Antibody Fv variants against an AsnC/Lrp ligand binding domain

The site on this target, the transcription regulator AsnC/Lrp ligand binding domain-containing protein, is rich in charge and offers little plainly hydrophobic surface. Lysines and glutamates on its helices and loops mix with a few residues such as proline, leucine and methionine. A binder has to accommodate those flexible, well-hydrated side chains and still find something to bury.

Target sequence: MVKSCILVNCKLLKTKKVVDLAKKQPGVKQVFPVHGRWDIAISTDDLDLKSIAEIGMTIYKAEGVEIVETLVGYPEG

Starting Fv: VH: QVQLVQSGAEVKKPGASVKVSCKASGYTFTDYSMHWVRQAPGQGLEWVGWIRPYSGVTFYAQKFRGRVTMTRDTSISTAYMELSRLRSDDTAVYYCARDNEREGISGGGFDPWGRGTLVTVSS VL: QAVLTQPPSVSGAPGQRVTISCTGSSSNIGADTEVHWYQQLPGTAPKLLIYENNKRPSGVPDRFSGSKSGTSASLAITGLQAEDEADYYCQSFDLNNNVEVFGGGTQLTVL

A model of the two together, with the target as the first chain:
């Protein structure tokens, strides 16, 4: 079980729809639009890698999504 | 023409299991999540859970966890819902319904619905 | 067992306007989740009537309309016709439990 952060670029007019989709995914903790290189930031609960990949895949398939990058957390010492 | 064709009515005894099928046609089966919704006689709609046919991932309402299993066979575009340890209050019409929001296709909500499968649980 | 609250019944005469309310909470309708509406004619499966708060699928007449405000949504039917006699259900998504939730249903009677 690890934490993750999922970063999304999408078409401007699709940001709300992608945020709404992401909020519905089991294991998603927070979803918020951001300014900068990315359009949306997503934080997850502690999940297995398969569950994290399923969230990323679901979002990647959404209309207007261009890039999805999943950052898998490090266990802290 | 997009449609969902469900298996026929079932009569079961308490403690048994039932498996309902839902065959999709007229669209790409793996592009859309499939939901299951039940309706007891004279009652409202109750959401059971969903399956993503692409991956086989499922999510169930808490009430049904441990008793429901949703599967699919992508080669025949068919979703299945199995409910075990049946009891009399599981008597209901069970619907499959396609979620239009999931694969980025415009629209939302559930469309279409299957015609429903009556499951009667009686002693 | 319904998470969303609807009146059990409403009635109207032909040609009149009726509304059906759907009241949720801050974890569903109030969390900027979308509301959908279904019509269920006697003996049939539900049919999508309104999606994404206020949009109509192809084939649904414009006398059906939807709106959402705060934690509530409303379905309006104008020019009421006998064929509108049915049960109506609202639906939303609950972010706290990650589940689809339905209203208890409203039986519309055309007088």
């Amino acid at each position: 079980m690890v934490k993750s952060c999922i970063l999304v670029n999408c078409k401007l007019l699709k940001t709300k729809k992608v945020v709404d989709l992401a909020k519905k995914q089991p294991g998603v903790k927070q979803v918020f639009p951001v300014h900068g290189r990315w359009d949306i930031a997503i934080s997850t609960d502690d999940l297995d890698l398969k569950s994290i990949a399923e969230i990323g895949m679901t979002i990647y398939k959404a209309e207007g999504v261009e890039i999805v990058e999943t950052l898998v957390g490090y266990p802290e010492g | 023409q997009v449609q969902l064709v469900q298996s026929g009515a079932e009569v079961k005894k308490p403690g048994a299991s039932v498996k309902v099928s839902c065959k999709a046609s007229g669209y790409t089966f793996t592009d859309y999540s499939m939901h299951w919704v039940r309706q007891a006689p004279g009652q409202g709609l109750e959401w059971v859970g969903w399956i993503r046919p692409y991956s086989g991932v499922t999510f169930y309402a808490q009430k049904f966890r441990g008793r429901v299993t949703m599967t699919r066979d992508t080669s025949i575009s068919t979703a299945y819902m199995e409910l075990s340890r049946l009891r009399s209050d599981d008597t209901a019409v069970y619907y499959c319904a396609r979620d239009n929001e999931r694969e980025g296709i415009s629209g939302g909500g559930f469309d279409p619905w299957g015609r429903g499968t009556l499951v009667t649980v009686s002693s | 067992q319904a998470v969303l609250t609807q009146p059990p019944s409403v009635s109207g005469a032909p040609g009149q306007r009726v509304t059906i309310s759907c009241t949720g909470s801050s974890s569903n309708i109030g969390a900027d989740t979308e509301v959908h509406w279904y019509q269920q004619l006697p003996g049939t499966a539900p049919k999508l009537l309104i999606y994404e708060n206020n949009k109509r699928p192809s084939g649904v007449p414009d006398r059906f309309s939807g709106s959402k405000s705060g934690t509530s949504a409303s379905l309006a039917i104008t020019g009421l016709q006998a064929e509108d006699e049915a049960d109506y259900y609202c639906q939303s998504f609950d972010l706290n439990n990650n589940v689809e939730v339905f209203g208890g249903g409203t039986q519309l009677t055309v007088l």

All structures and binding outcomes described here come from computation, not measurement. The prefixes H: and L: mark the binder's heavy and light chains, and target residues have no prefix. Numbering is sequential along each chain.

At the start, H:W50 and H:F59 lie against P26, H:R52 hydrogen-bonds to Q25 and T58, and H:S55 to E54. The light chain's CDR-L3 meets K23 and K24, while acidic residues from both chains pair with K16, K17 and K24. Each trial is compared with the working design, the best so far.

Trial 1. L:D32N is predicted to weaken binding greatly. The aspartate in CDR-L1 forms a salt bridge with K16 but also sits near the like charge of D20. With the neutral amide, the Fv has no reliable placement, which suggests that the bridge is worth more than relief from the repulsion.

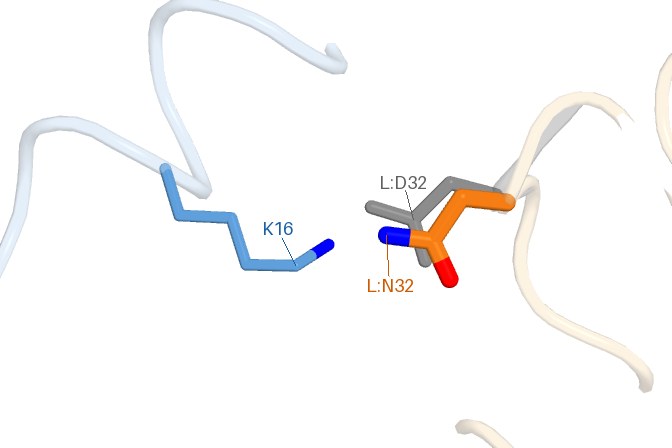
L:D32N beside K16, overlaid on the earlier pose, with the old side chain gray, the new one orange and the target blue. Only one of the repeated predictions is pictured each time, with dashes for its possible hydrogen bonds; the text goes by what most predictions agree on, which may be fewer bonds.

Trial 2. The predicted effect of H:I105R is negative. The isoleucine in CDR-H3 only grazes E63. Arginine could in principle pair with that glutamate, but the modelled complex becomes uncertain, perhaps because a long cation is a poor fit near the target's lysines.

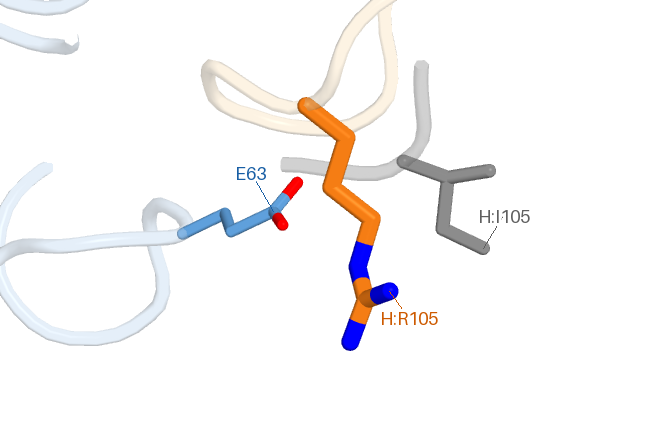
H:I105R beside E63.

Trial 3. With L:I29V and L:N98I together, the Fv is much less likely to bind, by the model. L:I29 in CDR-L1 has no consistent target contact, while L:N98 in CDR-L3 hydrogen-bonds to the K24 backbone. No dependable complex emerges. An isoleucine side chain cannot make that bond, but the valine might also disturb its own loop, so neither can be singled out.

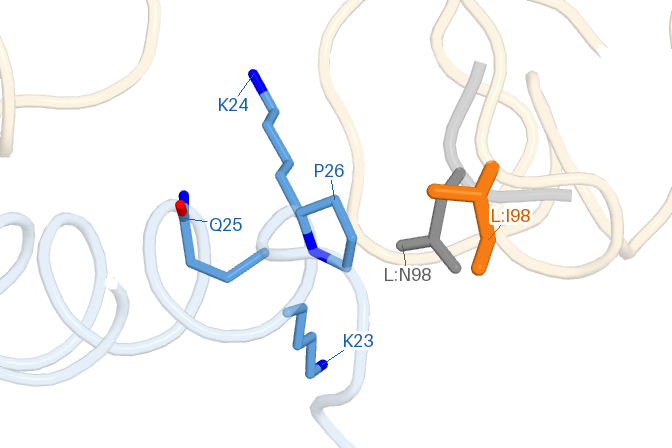
L:N98I overlaid on the earlier pose, with K23, K24, Q25 and P26.

Trial 4. H:V57Y is predicted to strengthen binding. The valine in CDR-H2 rests against E54. Tyrosine keeps that contact and reaches along the helix to S51, touching it and forming a hydrogen bond, while H:R52 gains a salt bridge with E54. A longer side chain with a polar tip seems to suit this polar helix. The replacement enters the working design.

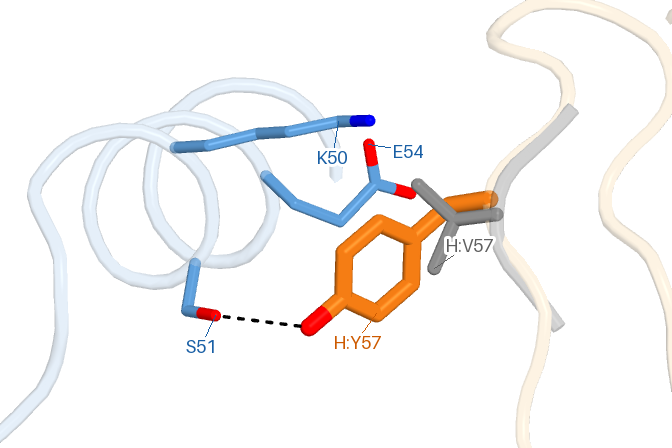
H:V57Y with K50, S51 and E54.

Trial 5. L:F93I has a large negative predicted effect. The phenylalanine in CDR-L3 lies against K24, and with isoleucine the model finds no convincing arrangement. A flat ring probably covers the lysine's hydrocarbon stem better than a branched chain does.

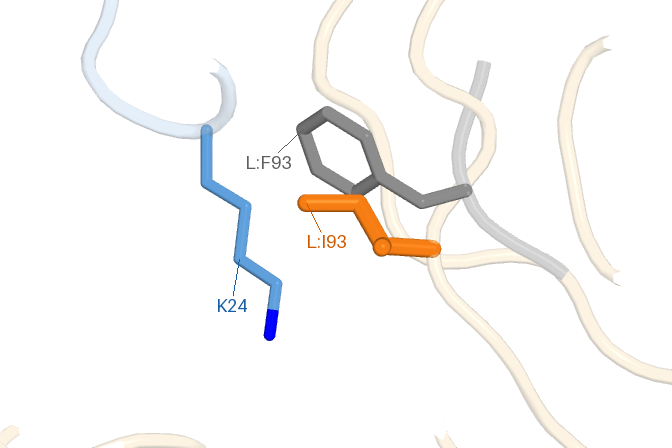
L:F93I beside K24.

Trial 6. H:E103N and H:I105L together make the Fv more likely to bind, by the model. In CDR-H3, asparagine settles against K61, which the glutamate only brushes. Leucine keeps the E63 contact that isoleucine makes by this stage and adds L21 and A62. A closer fit of the loop may explain the gain, though the two contributions cannot be separated. Both are carried forward.

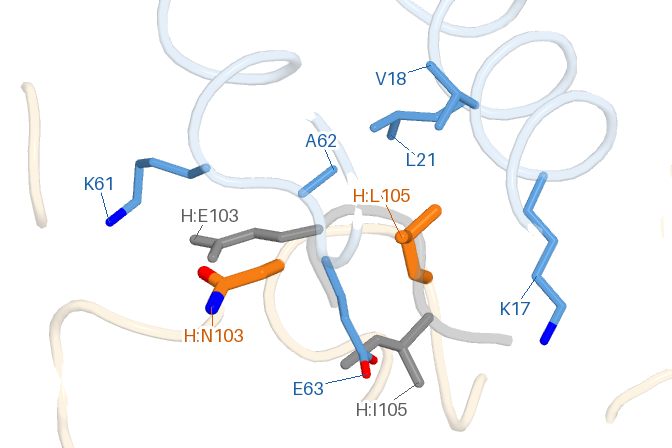
H:E103N and H:I105L with nearby L21, K61, A62 and E63.

Trial 7. Combining H:N103P with L:G30E is predicted to weaken binding sharply. H:N103 contacts K61, L:G30 in CDR-L1 has no lasting target contact, and the variant cannot be placed reliably. Proline restricts the backbone and replacing glycine removes flexibility, so either loop could be distorted.

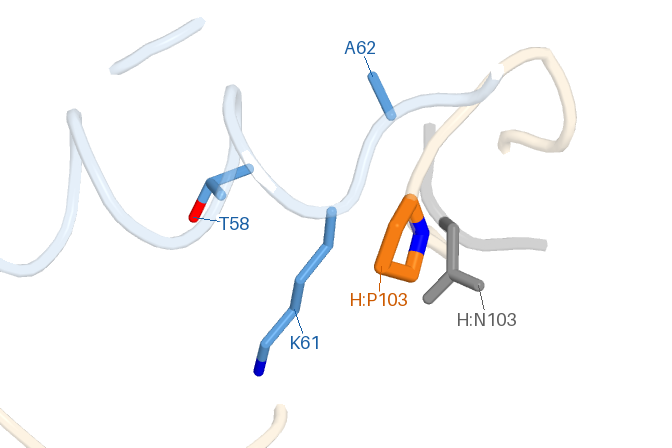
H:N103P with T58, K61 and A62.

Trial 8. For H:Y54I, the predicted effect is strongly negative. In the working design this CDR-H2 tyrosine lies across M57 and K61 and hydrogen-bonds to T58. Isoleucine leaves the binding geometry unresolved, plausibly because it has neither the ring's reach nor its hydroxyl.

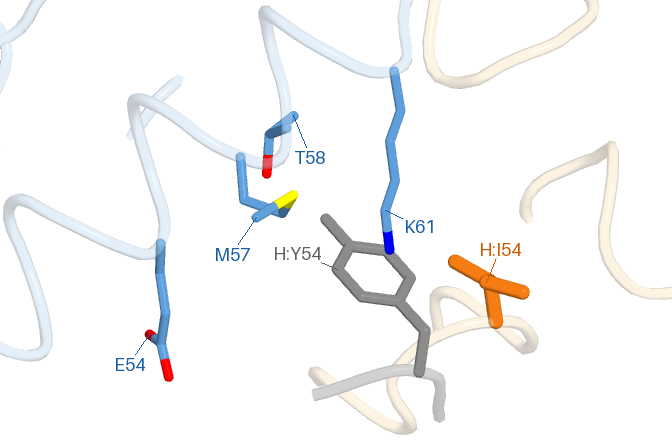
H:Y54I with E54, M57, T58 and K61.

Trial 9. By the model, H:F59L makes binding far less likely. This CDR-H2 phenylalanine sits against P26, and the leucine variant gives no trustworthy complex. Aromatic faces stack well on proline rings, an interaction that leucine apparently cannot replace.

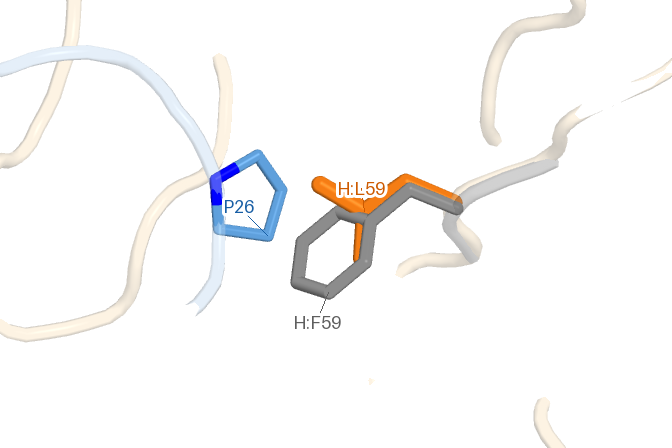
H:F59L beside P26, overlaid on the earlier pose.

Trial 10. H:E101D leaves predicted binding about unchanged. This CDR-H3 glutamate, salt-bridged to K24 at the start, now only skims it, and the shorter aspartate makes no regular contact. Losing so marginal a contact seems to cost little. The working design keeps glutamate.

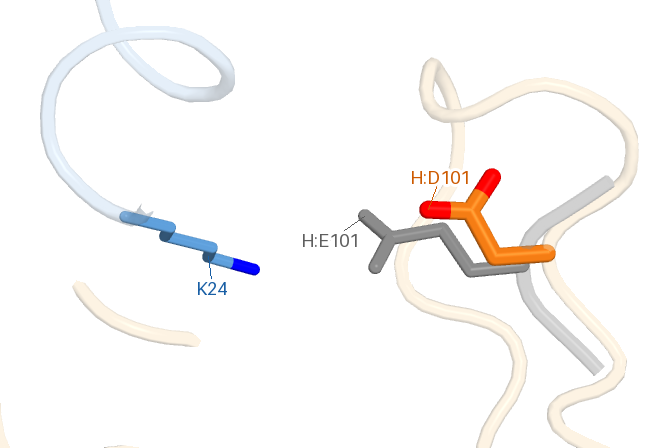
H:E101D beside K24.

Trial 11. H:Y57H is predicted to weaken binding. Histidine stays against E54 but loses both the packing and the hydrogen bond with S51. Elsewhere, H:L105 loses contact with L21, and L:L95 with K24. The smaller ring, like valine, appears too short to span E54 and S51.

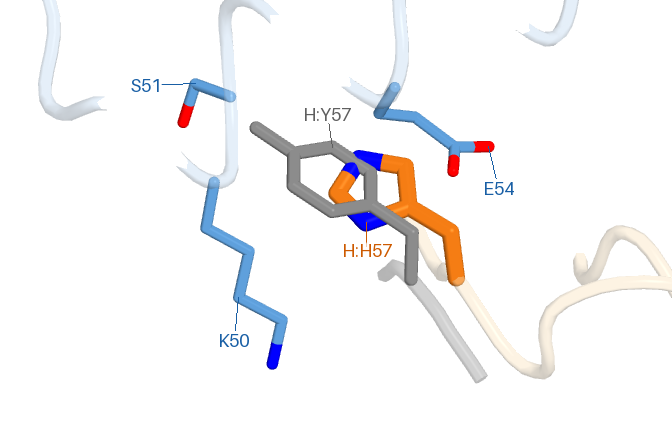
H:Y57H with K50, S51 and E54.

Trial 12. The predicted effect of L:N98K is positive. Asparagine hydrogen-bonds to the K24 backbone and touches P26. Lysine instead bonds to the backbone of K23 and V28 and lies along K24, Q25 and P26. Its length probably lets the amine reach backbone carbonyls, which would explain how a cation fits beside target lysines. It joins the working design.

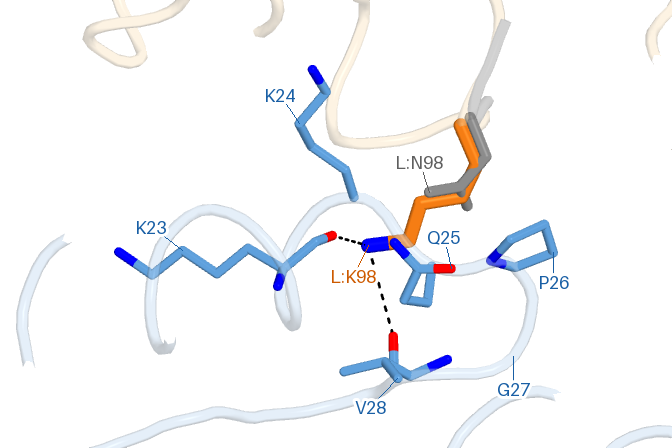
L:N98K with the target stretch from K23 to V28.

Trial 13. L:F93E leaves the Fv far less likely to bind, by the model. The ring that covers K24 gives way to a carboxylate that might pair with it, yet no well-defined complex results. Opposite charge appears to be no substitute for the packing.

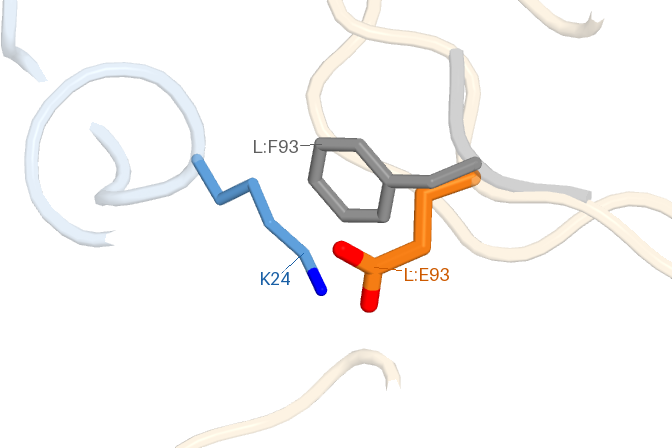
L:F93E beside K24, overlaid on the earlier pose.

Trial 14. H:E101I is predicted to weaken binding severely. The glutamate has only glancing contact with L21 and K24, but with isoleucine the Fv's position becomes uncertain. These contacts do not explain so large a loss. Since aspartate is tolerated, an acidic or polar group may support the loop or complement nearby positive charge.

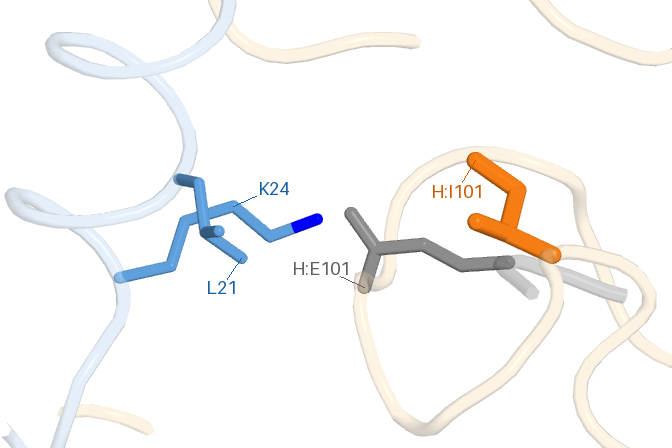
H:E101I with L21 and K24, overlaid on the earlier pose.

Trial 15. H:Y54M carries a large negative predicted effect. Methionine gives up the M57 contact and the T58 hydrogen bond, and only just reaches K61. Taken with the isoleucine result, this suggests that hydrophobicity alone is insufficient here.

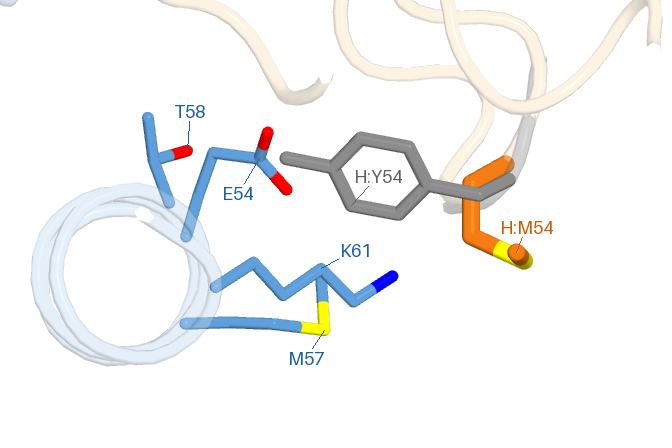
H:Y54M with E54, M57, T58 and K61.

Trial 16. With L:F93Q, binding is predicted to weaken greatly. A neutral amide replaces the ring against K24, and the model settles on no clear complex. Aliphatic, acidic and neutral polar replacements all fare badly, pointing to the aromatic ring as the feature that matters.

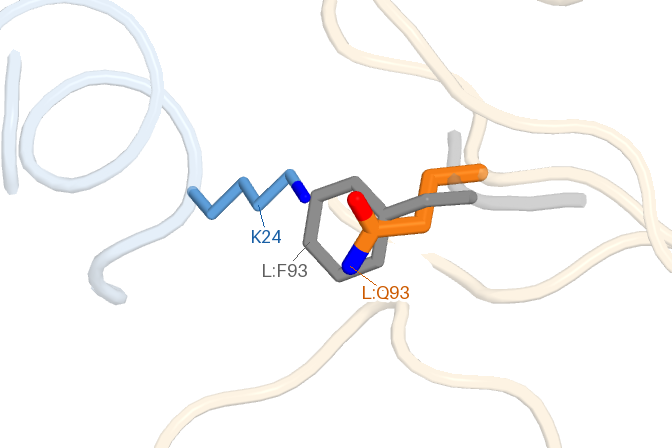
L:F93Q beside K24.

The best design is that of trial 12, carrying H:V57Y, H:E103N, H:I105L and L:N98K. By the model, it is far more likely to bind than the start, and its interface is predicted with confidence.

Final Fv: VH: QVQLVQSGAEVKKPGASVKVSCKASGYTFTDYSMHWVRQAPGQGLEWVGWIRPYSGYTFYAQKFRGRVTMTRDTSISTAYMELSRLRSDDTAVYYCARDNERNGLSGGGFDPWGRGTLVTVSS VL: QAVLTQPPSVSGAPGQRVTISCTGSSSNIGADTEVHWYQQLPGTAPKLLIYENNKRPSGVPDRFSGSKSGTSASLAITGLQAEDEADYYCQSFDLNNKVEVFGGGTQLTVL

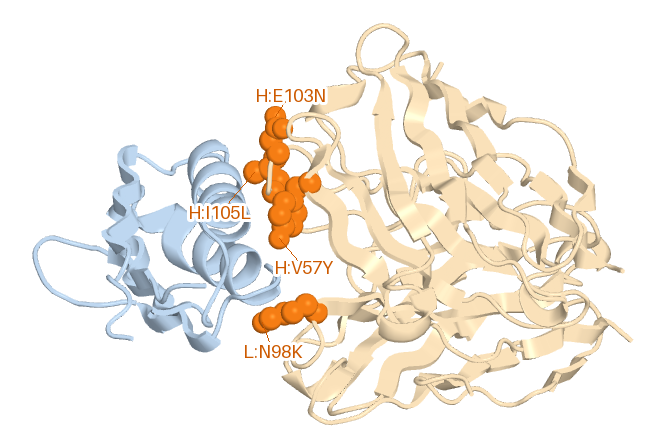
The final complex, with the target pale blue, the binder pale orange and side chains that differ from the start as orange spheres.

The predictions favor aromatic packing supported by well-placed polar groups. Along K23 to V28, they favor rings at L:F93 against K24 and at H:F59 against P26, with the long L:K98 reaching the backbone. Along the K50 to K61 helix, they favor the tyrosines H:Y54 and H:Y57, each of which both packs and hydrogen-bonds. H:W50, H:R52, H:S55 and L:L95 also carry the modelled interface, though no trial varies them.

Acidic side chains are preferred at L:D32, opposite K16, and at H:E101, where aspartate does about as well. H:N103 and H:L105 are favored as a pair, although only the leucine's contact with E63 remains clear in the final complex. The changes to avoid are trading the tested rings for smaller or nonaromatic side chains, removing those acids, and adding a charge merely because the target has an opposite one nearby.